Scientist: The target is a type II toxin-antitoxin system YafO family toxin from Vibrionales.

Target sequence: MHQISFSPRFEKEVESLGHSLDAVKVHLELHLDAIGTGEMPVPYLGKTDAFHFPQAVVDADLSKIHVFDPTCTNFTKADQDSWKSATNLRGRTSDTYLVYTKDYFNEHHCYFVGMISPAHTKCDVRKSGMSWFGPLVDEANKFNGIQ

Starting minibinder: MDEEFQAFYFELFALFRAVRRGRAREDREEIRRRILVYIELYKRYYREFRGRGEMFIDMLLDEAARMLRELYRRYFGSDDADEALRV

Backbone model:
């Protein structure tokens, strides 16, 4: 069973979108508990995977959850329709990510450090450097006691 | 998000999962009664919340409708599930 906690940055981002922190916490727990079971209990949460580069992000153990976000201009109507018709989480892809790390001592404790949208541009370090990843890496390392 | 709505949604999801996995232990008539209760709750939450600019609520309502259509077809043996859920 997963346990969820939020960085101050993530809390502000959720609240700025008008969402309840308590509701989002419950939804994230259910989503993460369902990975690998074939269940998709939360219709606005999708593909969930670790980042594989750059190395600083990998070392901070950052992972992402795709979110259904029609305010993102890169998430077209066609993308939205594909999300809704998907039969598994890998088919639910978007350009808005919720970013988290895992507690070093308890891998079921997930600490959410921020949101990235549009994700493909901001996560492309050739275009953006570490300007979008940097604060998230710092927060994850602080959470896990890695300075 | 409204606490009663969330409880409704995840109770419905739990029933749907149990039925789909062949693990529903209640007798068939009890499940039929629960489905009809959940349909009336769905209609209430739809009228109250649907289309009010809360995208996640809209998505939960749409998924609730999908689950209820499948449950209704399974337990009532009818193709009129869409009419049963019409708000």
């Amino acid at each position: 069973m997963h346990q969820i906690s939020f960085s101050p940055r993530f809390e502000k981002e959720v609240e700025s979108l008008g969402h309840s922190l308590d509701a989002v916490k419950v939804h994230l727990e259910l989503h993460l508990d369902a990975i690998g079971t074939g269940e998709m209990p939360v219709p606005y949460l999708g593909k969930t995977d670790a980042f594989h580069f750059p190395q600083a992000v990998v070392d901070a153990d950052l992972s992402k959850i795709h979110v259904f976000d029609p305010t993102c201009t890169n998430f077209t109507k066609a993308d939205q329709d594909s999300w809704k018709s998907a039969t598994n989480l890998r088919g639910r892809t978007s350009d808005t990510y919720l970013v988290y790390t895992k507690d070093y001592f308890n891998e079921h404790h997930c600490y959410f450090v921020g949101m990235i949208s549009p994700a493909h541009t901001k996560c492309d370090v050739r275009k953006s450097g570490m300007s979008w990843f940097g604060p998230l890496v710092d927060e994850a390392n602080k959470f896990n006691g890695i300075q | 998000m409204d606490e009663e709505f969330q409880a409704f949604y995840f109770e419905l999801f739990a029933l749907f999962r149990a039925v789909r996995r062949g693990r529903a232990r209640e007798d068939r008539e009890e499940i039929r009664r629960r489905i009809l209760v959940y349909i009336e709750l769905y209609k209430r939450y739809y009228r109250e919340f649907r289309g009010r600019g809360e995208m996640f609520i809209d998505m939960l309502l749409d998924e609730a409708a999908r689950m209820l259509r499948e449950l209704y077809r399974r337990y009532f043996g009818s193709d009129d599930a869409d009419e049963a859920l019409r708000v």

All structures and binding effects here are computed estimates, untested by experiment.

What does E54D+M55I do? The binder's loop residue Glu54 grazes the target's Gly18, while Met55, in helix 3, rests against the target's Phe68 and Pro70.

Colleague: It gives a large predicted gain and becomes the current lead. Asp54 hydrogen-bonds to the target's His19, Ile55 keeps methionine's partners, and the binder's Phe13 reaches the target's Met40. Shorter, less flexible side chains may fit better here, though neither mutation can take sole credit.

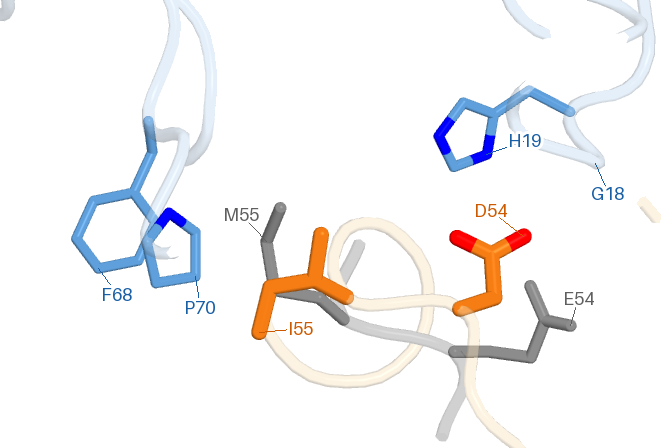
E54D+M55I near the target's Gly18, His19, Phe68 and Pro70, with old side chains gray, new ones orange and target residues blue. Throughout, dashed lines are the polar contacts of just the one model drawn; a bond that most other predictions lack is treated as absent in the text.

Scientist: And Q6E? Gln6, in helix 1, touches the target's Ala23 and hydrogen-bonds to its His27.

Colleague: The predicted effect is strongly negative. Glu6 keeps the His27 bond but leaves Ala23, and the binder's Asp54 loses its hydrogen bond. A charge may be costly in this partly nonpolar spot.

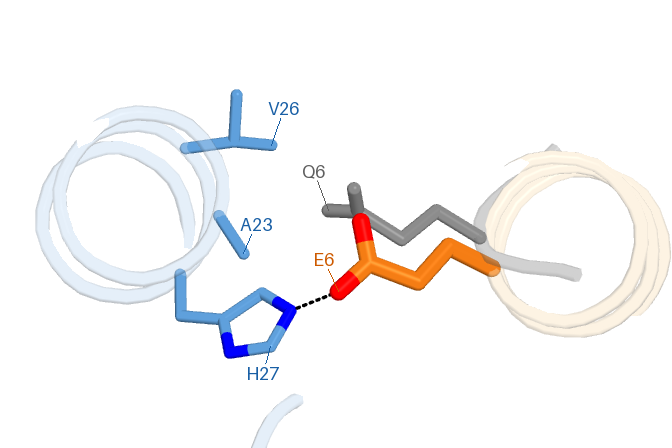
Q6E with the target's Ala23, Val26 and His27.

Scientist: What about R17K, where the helix 1 arginine lies against the target's Glu39?

Colleague: That variant is a better predicted binder, so Lys17 joins the current lead. It keeps both the positive charge and the Glu39 contact, leaving the gain unexplained by contacts.

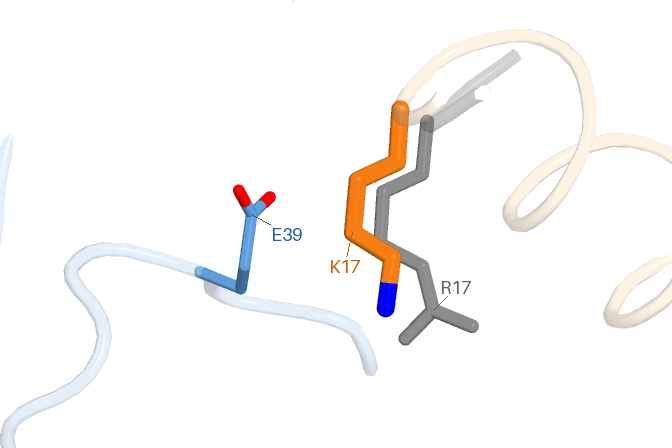
R17K beside the target's Glu39.

Scientist: Next is M1N+F56A. The N-terminal Met1 touches the target's His27, and Phe56, in helix 3, nestles against its His19, Tyr44 and Val67.

Colleague: It underperforms badly in silico. Asn1 has no lasting contact, and Ala56 reaches only Tyr44. The binder's Phe10 and Phe13 lose His27 and Met40 respectively, and its Glu3 nears the target's like-charged Asp22. Removing the ring probably leaves a gap, but either mutation could contribute.

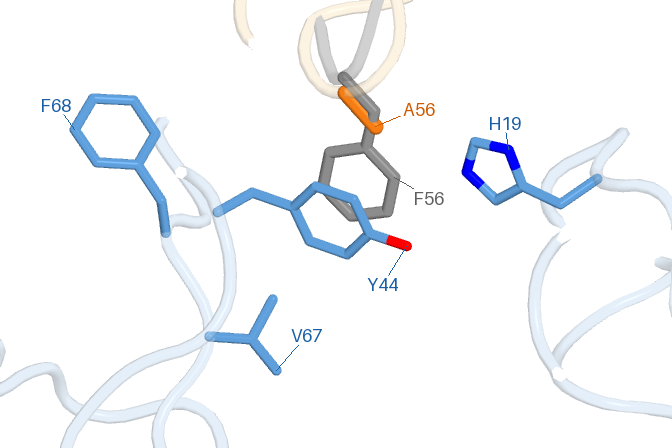
F56A with the target's His19, Tyr44, Val67 and Phe68.

Scientist: How does M1S fare alone, replacing that methionine beside the target's His27?

Colleague: It is disfavored by the calculation. Ser1 makes no persistent target contact, suggesting that methionine's flexible, nonpolar chain is useful even at the terminus.

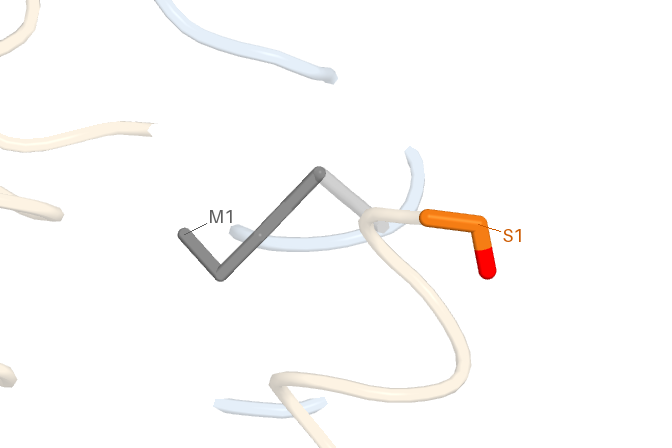
M1S with the old binder overlaid on the new pose and no target residue near enough to draw.

Scientist: Take F13P+M59L. Phe13, in helix 1, covers the target's Met40 and Pro41; Met59, in helix 3, meets its Pro43, Tyr44 and Phe68.

Colleague: The predicted loss is large, and the binder cannot be placed reliably. Proline removes an aromatic ring and tends to disrupt helices, making it a plausible cause, although the mutations are not separated here.

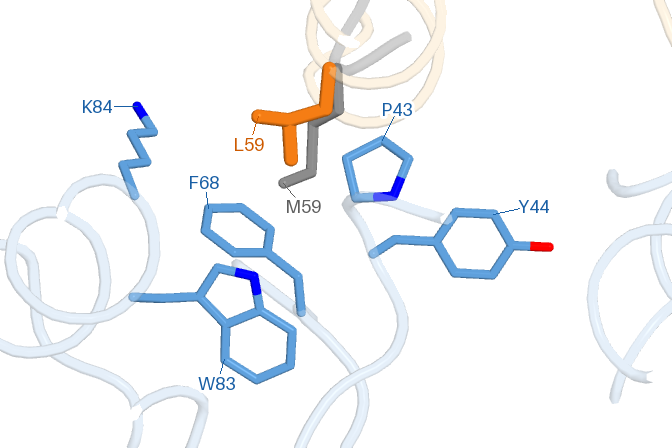
M59L with the target's Pro43, Tyr44, Phe68, Trp83 and Lys84.

Scientist: What happens with F10W+R20H in helix 1? Phe10 contacts the target's His27, Leu30 and Pro41, and Arg20 forms a salt bridge with its Glu39.

Colleague: This is a much poorer predicted binder. Trp10 keeps those partners, but His20, shorter and mostly neutral, loses the bridge. The binder's Gln6 and Arg21 also lose hydrogen bonds. Both the missing charge and the bulkier ring could matter.

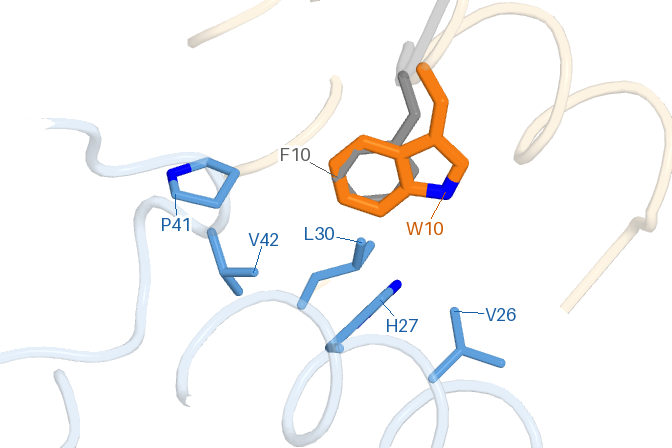
F10W with the target's Val26, His27, Leu30, Pro41 and Val42.

Scientist: And F56L+L60Q in helix 3? Phe56 sits against the target's His19, Tyr44 and Val67, and Leu60 against its Pro43.

Colleague: The calculation strongly disfavors it. Leu56 no longer reaches Val67, while Gln60 stays on Pro43. A smaller side chain and a more polar one may both weaken the nonpolar fit.

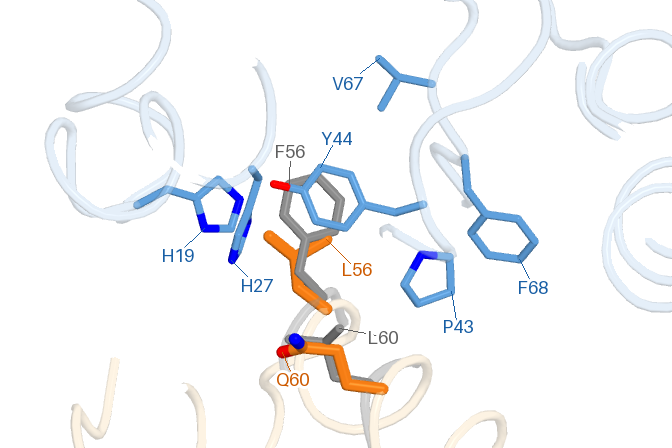
F56L+L60Q with the target's His19, His27, Pro43, Tyr44, Val67 and Phe68.

Scientist: What does I55R do? In the current lead, Ile55 leans on the target's Phe68.

Colleague: It brings a large predicted loss. Arg55 touches Pro70 instead, and the binder's Phe13 loses the target's Met40. A compact hydrocarbon seems to suit Phe68 better than a long, charged chain.

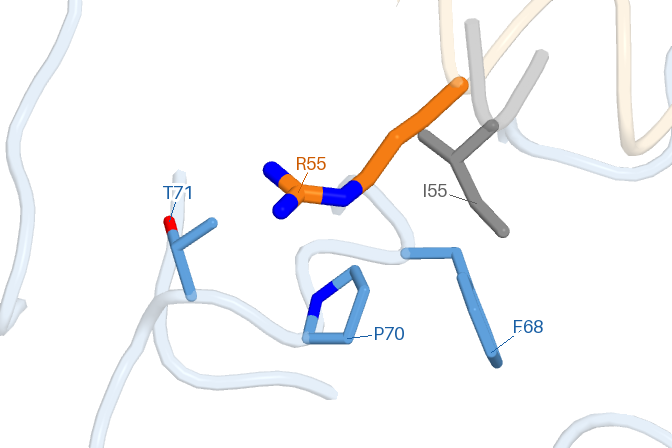
I55R with the target's Phe68, Pro70 and Thr71.

Scientist: How about Y9E? Tyr9, in helix 1, hydrogen-bonds to the backbone of the target's Pro41.

Colleague: Its predicted effect is sharply negative. Glu9 bonds to the target's His27 instead, while the binder's Gln6 and Phe10 lose their contacts there. Despite new contacts nearby, glutamate apparently cannot replace tyrosine's reach and hydrogen-bond donor.

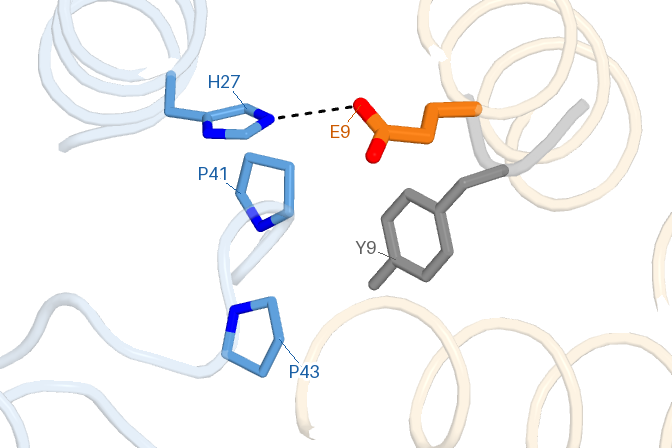
Y9E with the target's His27, Pro41 and Pro43.

Scientist: Consider I55R+M59G. Ile55 touches the target's Phe68, which Met59 also contacts along with Pro43 and Tyr44.

Colleague: The pair underperforms heavily in silico, with no dependable binding arrangement. Arg55 is already disfavored alone; glycine probably adds trouble by removing a side chain and loosening the helix.

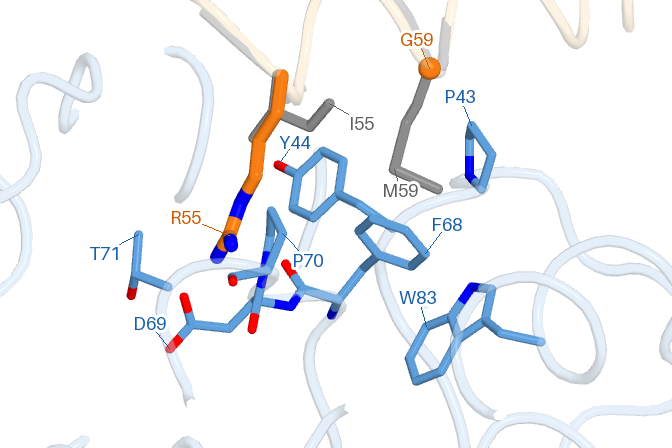
I55R+M59G overlaid on the earlier design's pose, with the target's Pro43, Tyr44, Phe68, Asp69, Pro70, Thr71 and Trp83.

Scientist: And Y9M+F10Q? Tyr9 bonds to the target's Pro41 backbone, and Phe10 lies against its His27, Leu30 and Pro41.

Colleague: That makes a far poorer predicted binder, whose position on the target is uncertain. Losing neighboring rings and the hydroxyl may undermine the grip of helix 1, though the blame cannot be divided.

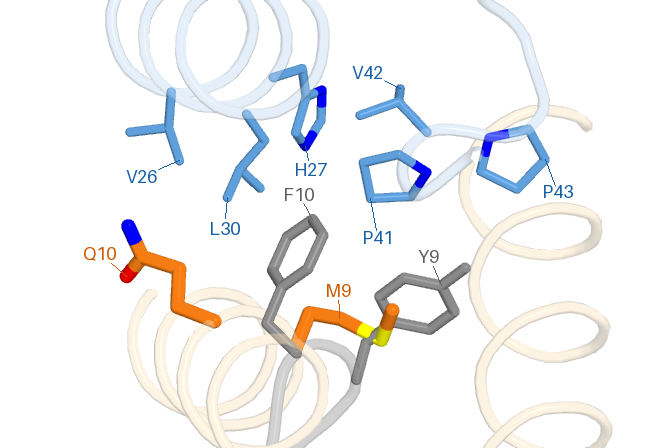
Y9M+F10Q with the target's Val26, His27, Leu30, Pro41, Val42 and Pro43.

Scientist: What about R21T+M59L? Arg21, in helix 1, forms a salt bridge with the target's Glu39 and hydrogen-bonds to its Thr37 backbone. Met59 meets the target's Pro43, Tyr44 and Phe68.

Colleague: The result is a predicted loss. Leu59 preserves methionine's contacts, whereas the short, neutral Thr21 holds none. That points toward the missing arginine without clearing leucine.

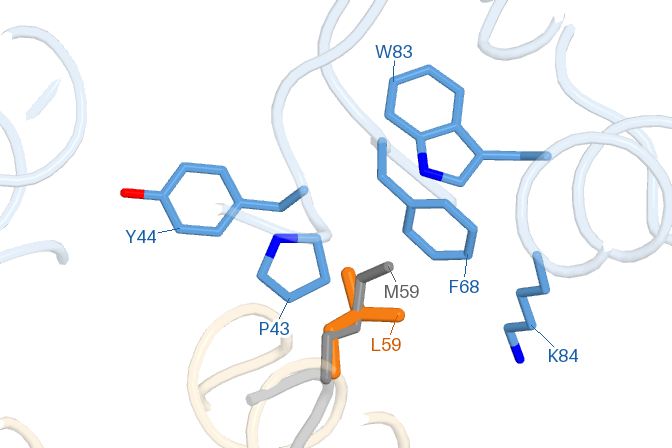
M59L beside the target's Pro43, Tyr44, Phe68, Trp83 and Lys84.

Scientist: Then Y9F, which removes just the hydroxyl from the tyrosine bonded to the target's Pro41 backbone?

Colleague: It is strongly disfavored by the calculation. Phe9 only brushes the target's Pro41 and Pro43. Since the ring remains, the hydroxyl's hydrogen bond appears to be what matters.

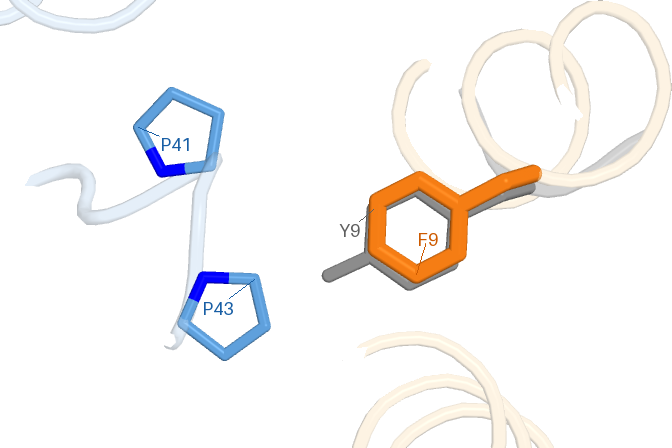
Y9F with the target's Pro41 and Pro43.

Scientist: How does M1W+Y9M do? Met1 touches the target's His27, and Tyr9 bonds to its Pro41 backbone.

Colleague: The predicted effect is very negative. Neither new residue stays in contact, and the binder's Phe10 loses His27 as Gln6 and Leu60 settle against it. The missing hydroxyl fits the other Tyr9 results, but tryptophan's share is unknown.

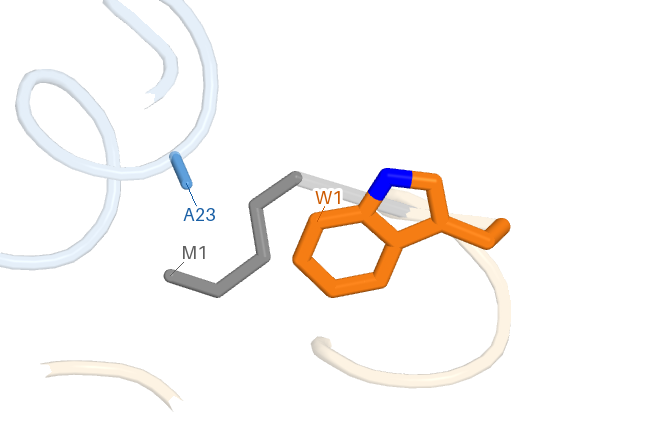
M1W near the target's Ala23, with the old binder overlaid on the new pose.

Scientist: What does L60Q do alone, where leucine rests on the target's Pro43?

Colleague: It underperforms in silico. Gln60 still touches Pro43, but the binder's Tyr9 loses its hydrogen bond and Met1 trades the target's His27 for a backbone bond to Ser20. Leucine may steady the neighboring contacts. The loss is smaller than with F56L+L60Q, which implicates Leu56 there too.

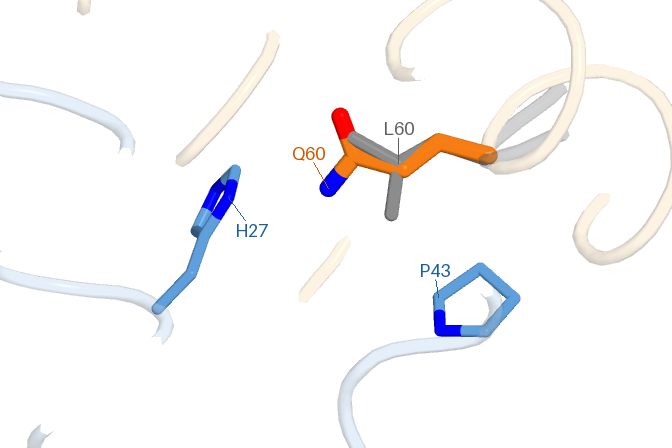
L60Q with the target's His27 and Pro43.

Scientist: And M1S+M59W? Met1 contacts the target's His27, and Met59 its Pro43, Tyr44 and Phe68.

Colleague: A large predicted loss follows, and no trustworthy complex emerges. Ser1 alone costs less, so tryptophan is probably too bulky for the space methionine fills.

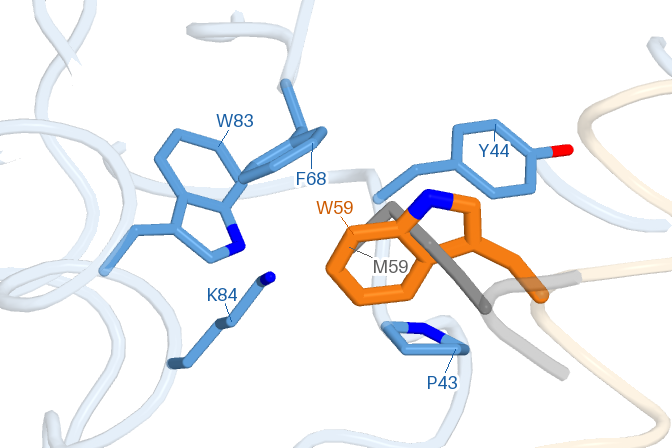
M59W with the target's Pro43, Tyr44, Phe68, Trp83 and Lys84.

Scientist: What about L60A, shortening the leucine against the target's Pro43?

Colleague: It is a poorer predicted binder. Ala60 hardly reaches Pro43. The binder's Tyr9 again loses its hydrogen bond, Phe56 leaves the target's Val67, and Glu63 leaves Pro43. Together with glutamine's result, this suggests the position needs both bulk and nonpolar character.

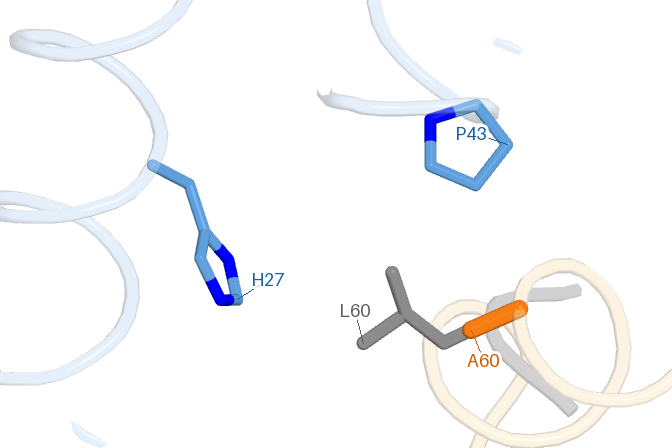
L60A with the target's His27 and Pro43.

Scientist: Which design is best overall, and what does this target want?

Colleague: The current lead, carrying E54D+M55I+R17K, is a far better predicted binder than the start, with a confidently modeled interface.

Final sequence: MDEEFQAFYFELFALFKAVRRGRAREDREEIRRRILVYIELYKRYYREFRGRGDIFIDMLLDEAARMLRELYRRYFGSDDADEALRV

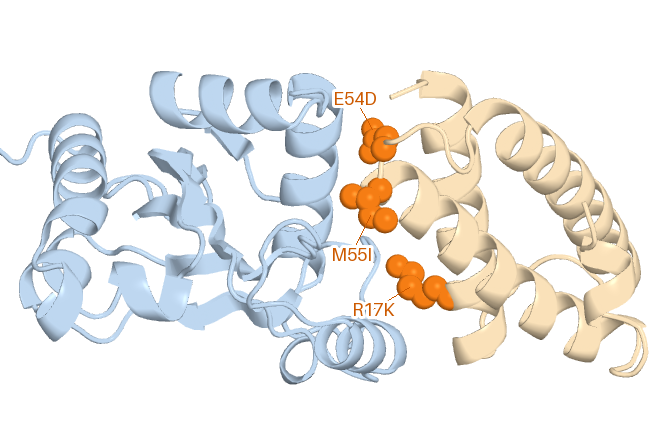
The final complex, with the target pale blue, the binder pale orange and side chains that differ from the start as orange spheres.

Colleague: The predictions favor nonpolar side chains around the target's Pro43, Tyr44, Val67 and Phe68: the binder's Ile55, Phe56, Met59 and Leu60, with Asp54 alongside. In helix 1, they favor Tyr9 donating a hydrogen bond to the target's Pro41 backbone, and neutral Gln6 at its His27, which the binder's Met1 also touches. The target's Glu39 suits the binder's positive Lys17, Arg20 and Arg21. The binder's Phe10 and Phe13 cover the target's Leu30, Met40 and Pro41, though, like Arg20, Arg21, Phe56 and Met59, they change only in paired mutations.

The calculations argue against losing the Tyr9 hydroxyl, adding charge at binder positions 6 or 55, or putting small or polar residues at 1 or 60. More tentatively, they disfavor shrinking Phe56, enlarging Met59, removing the arginines near the target's Glu39, and placing proline or glycine in the contact helices.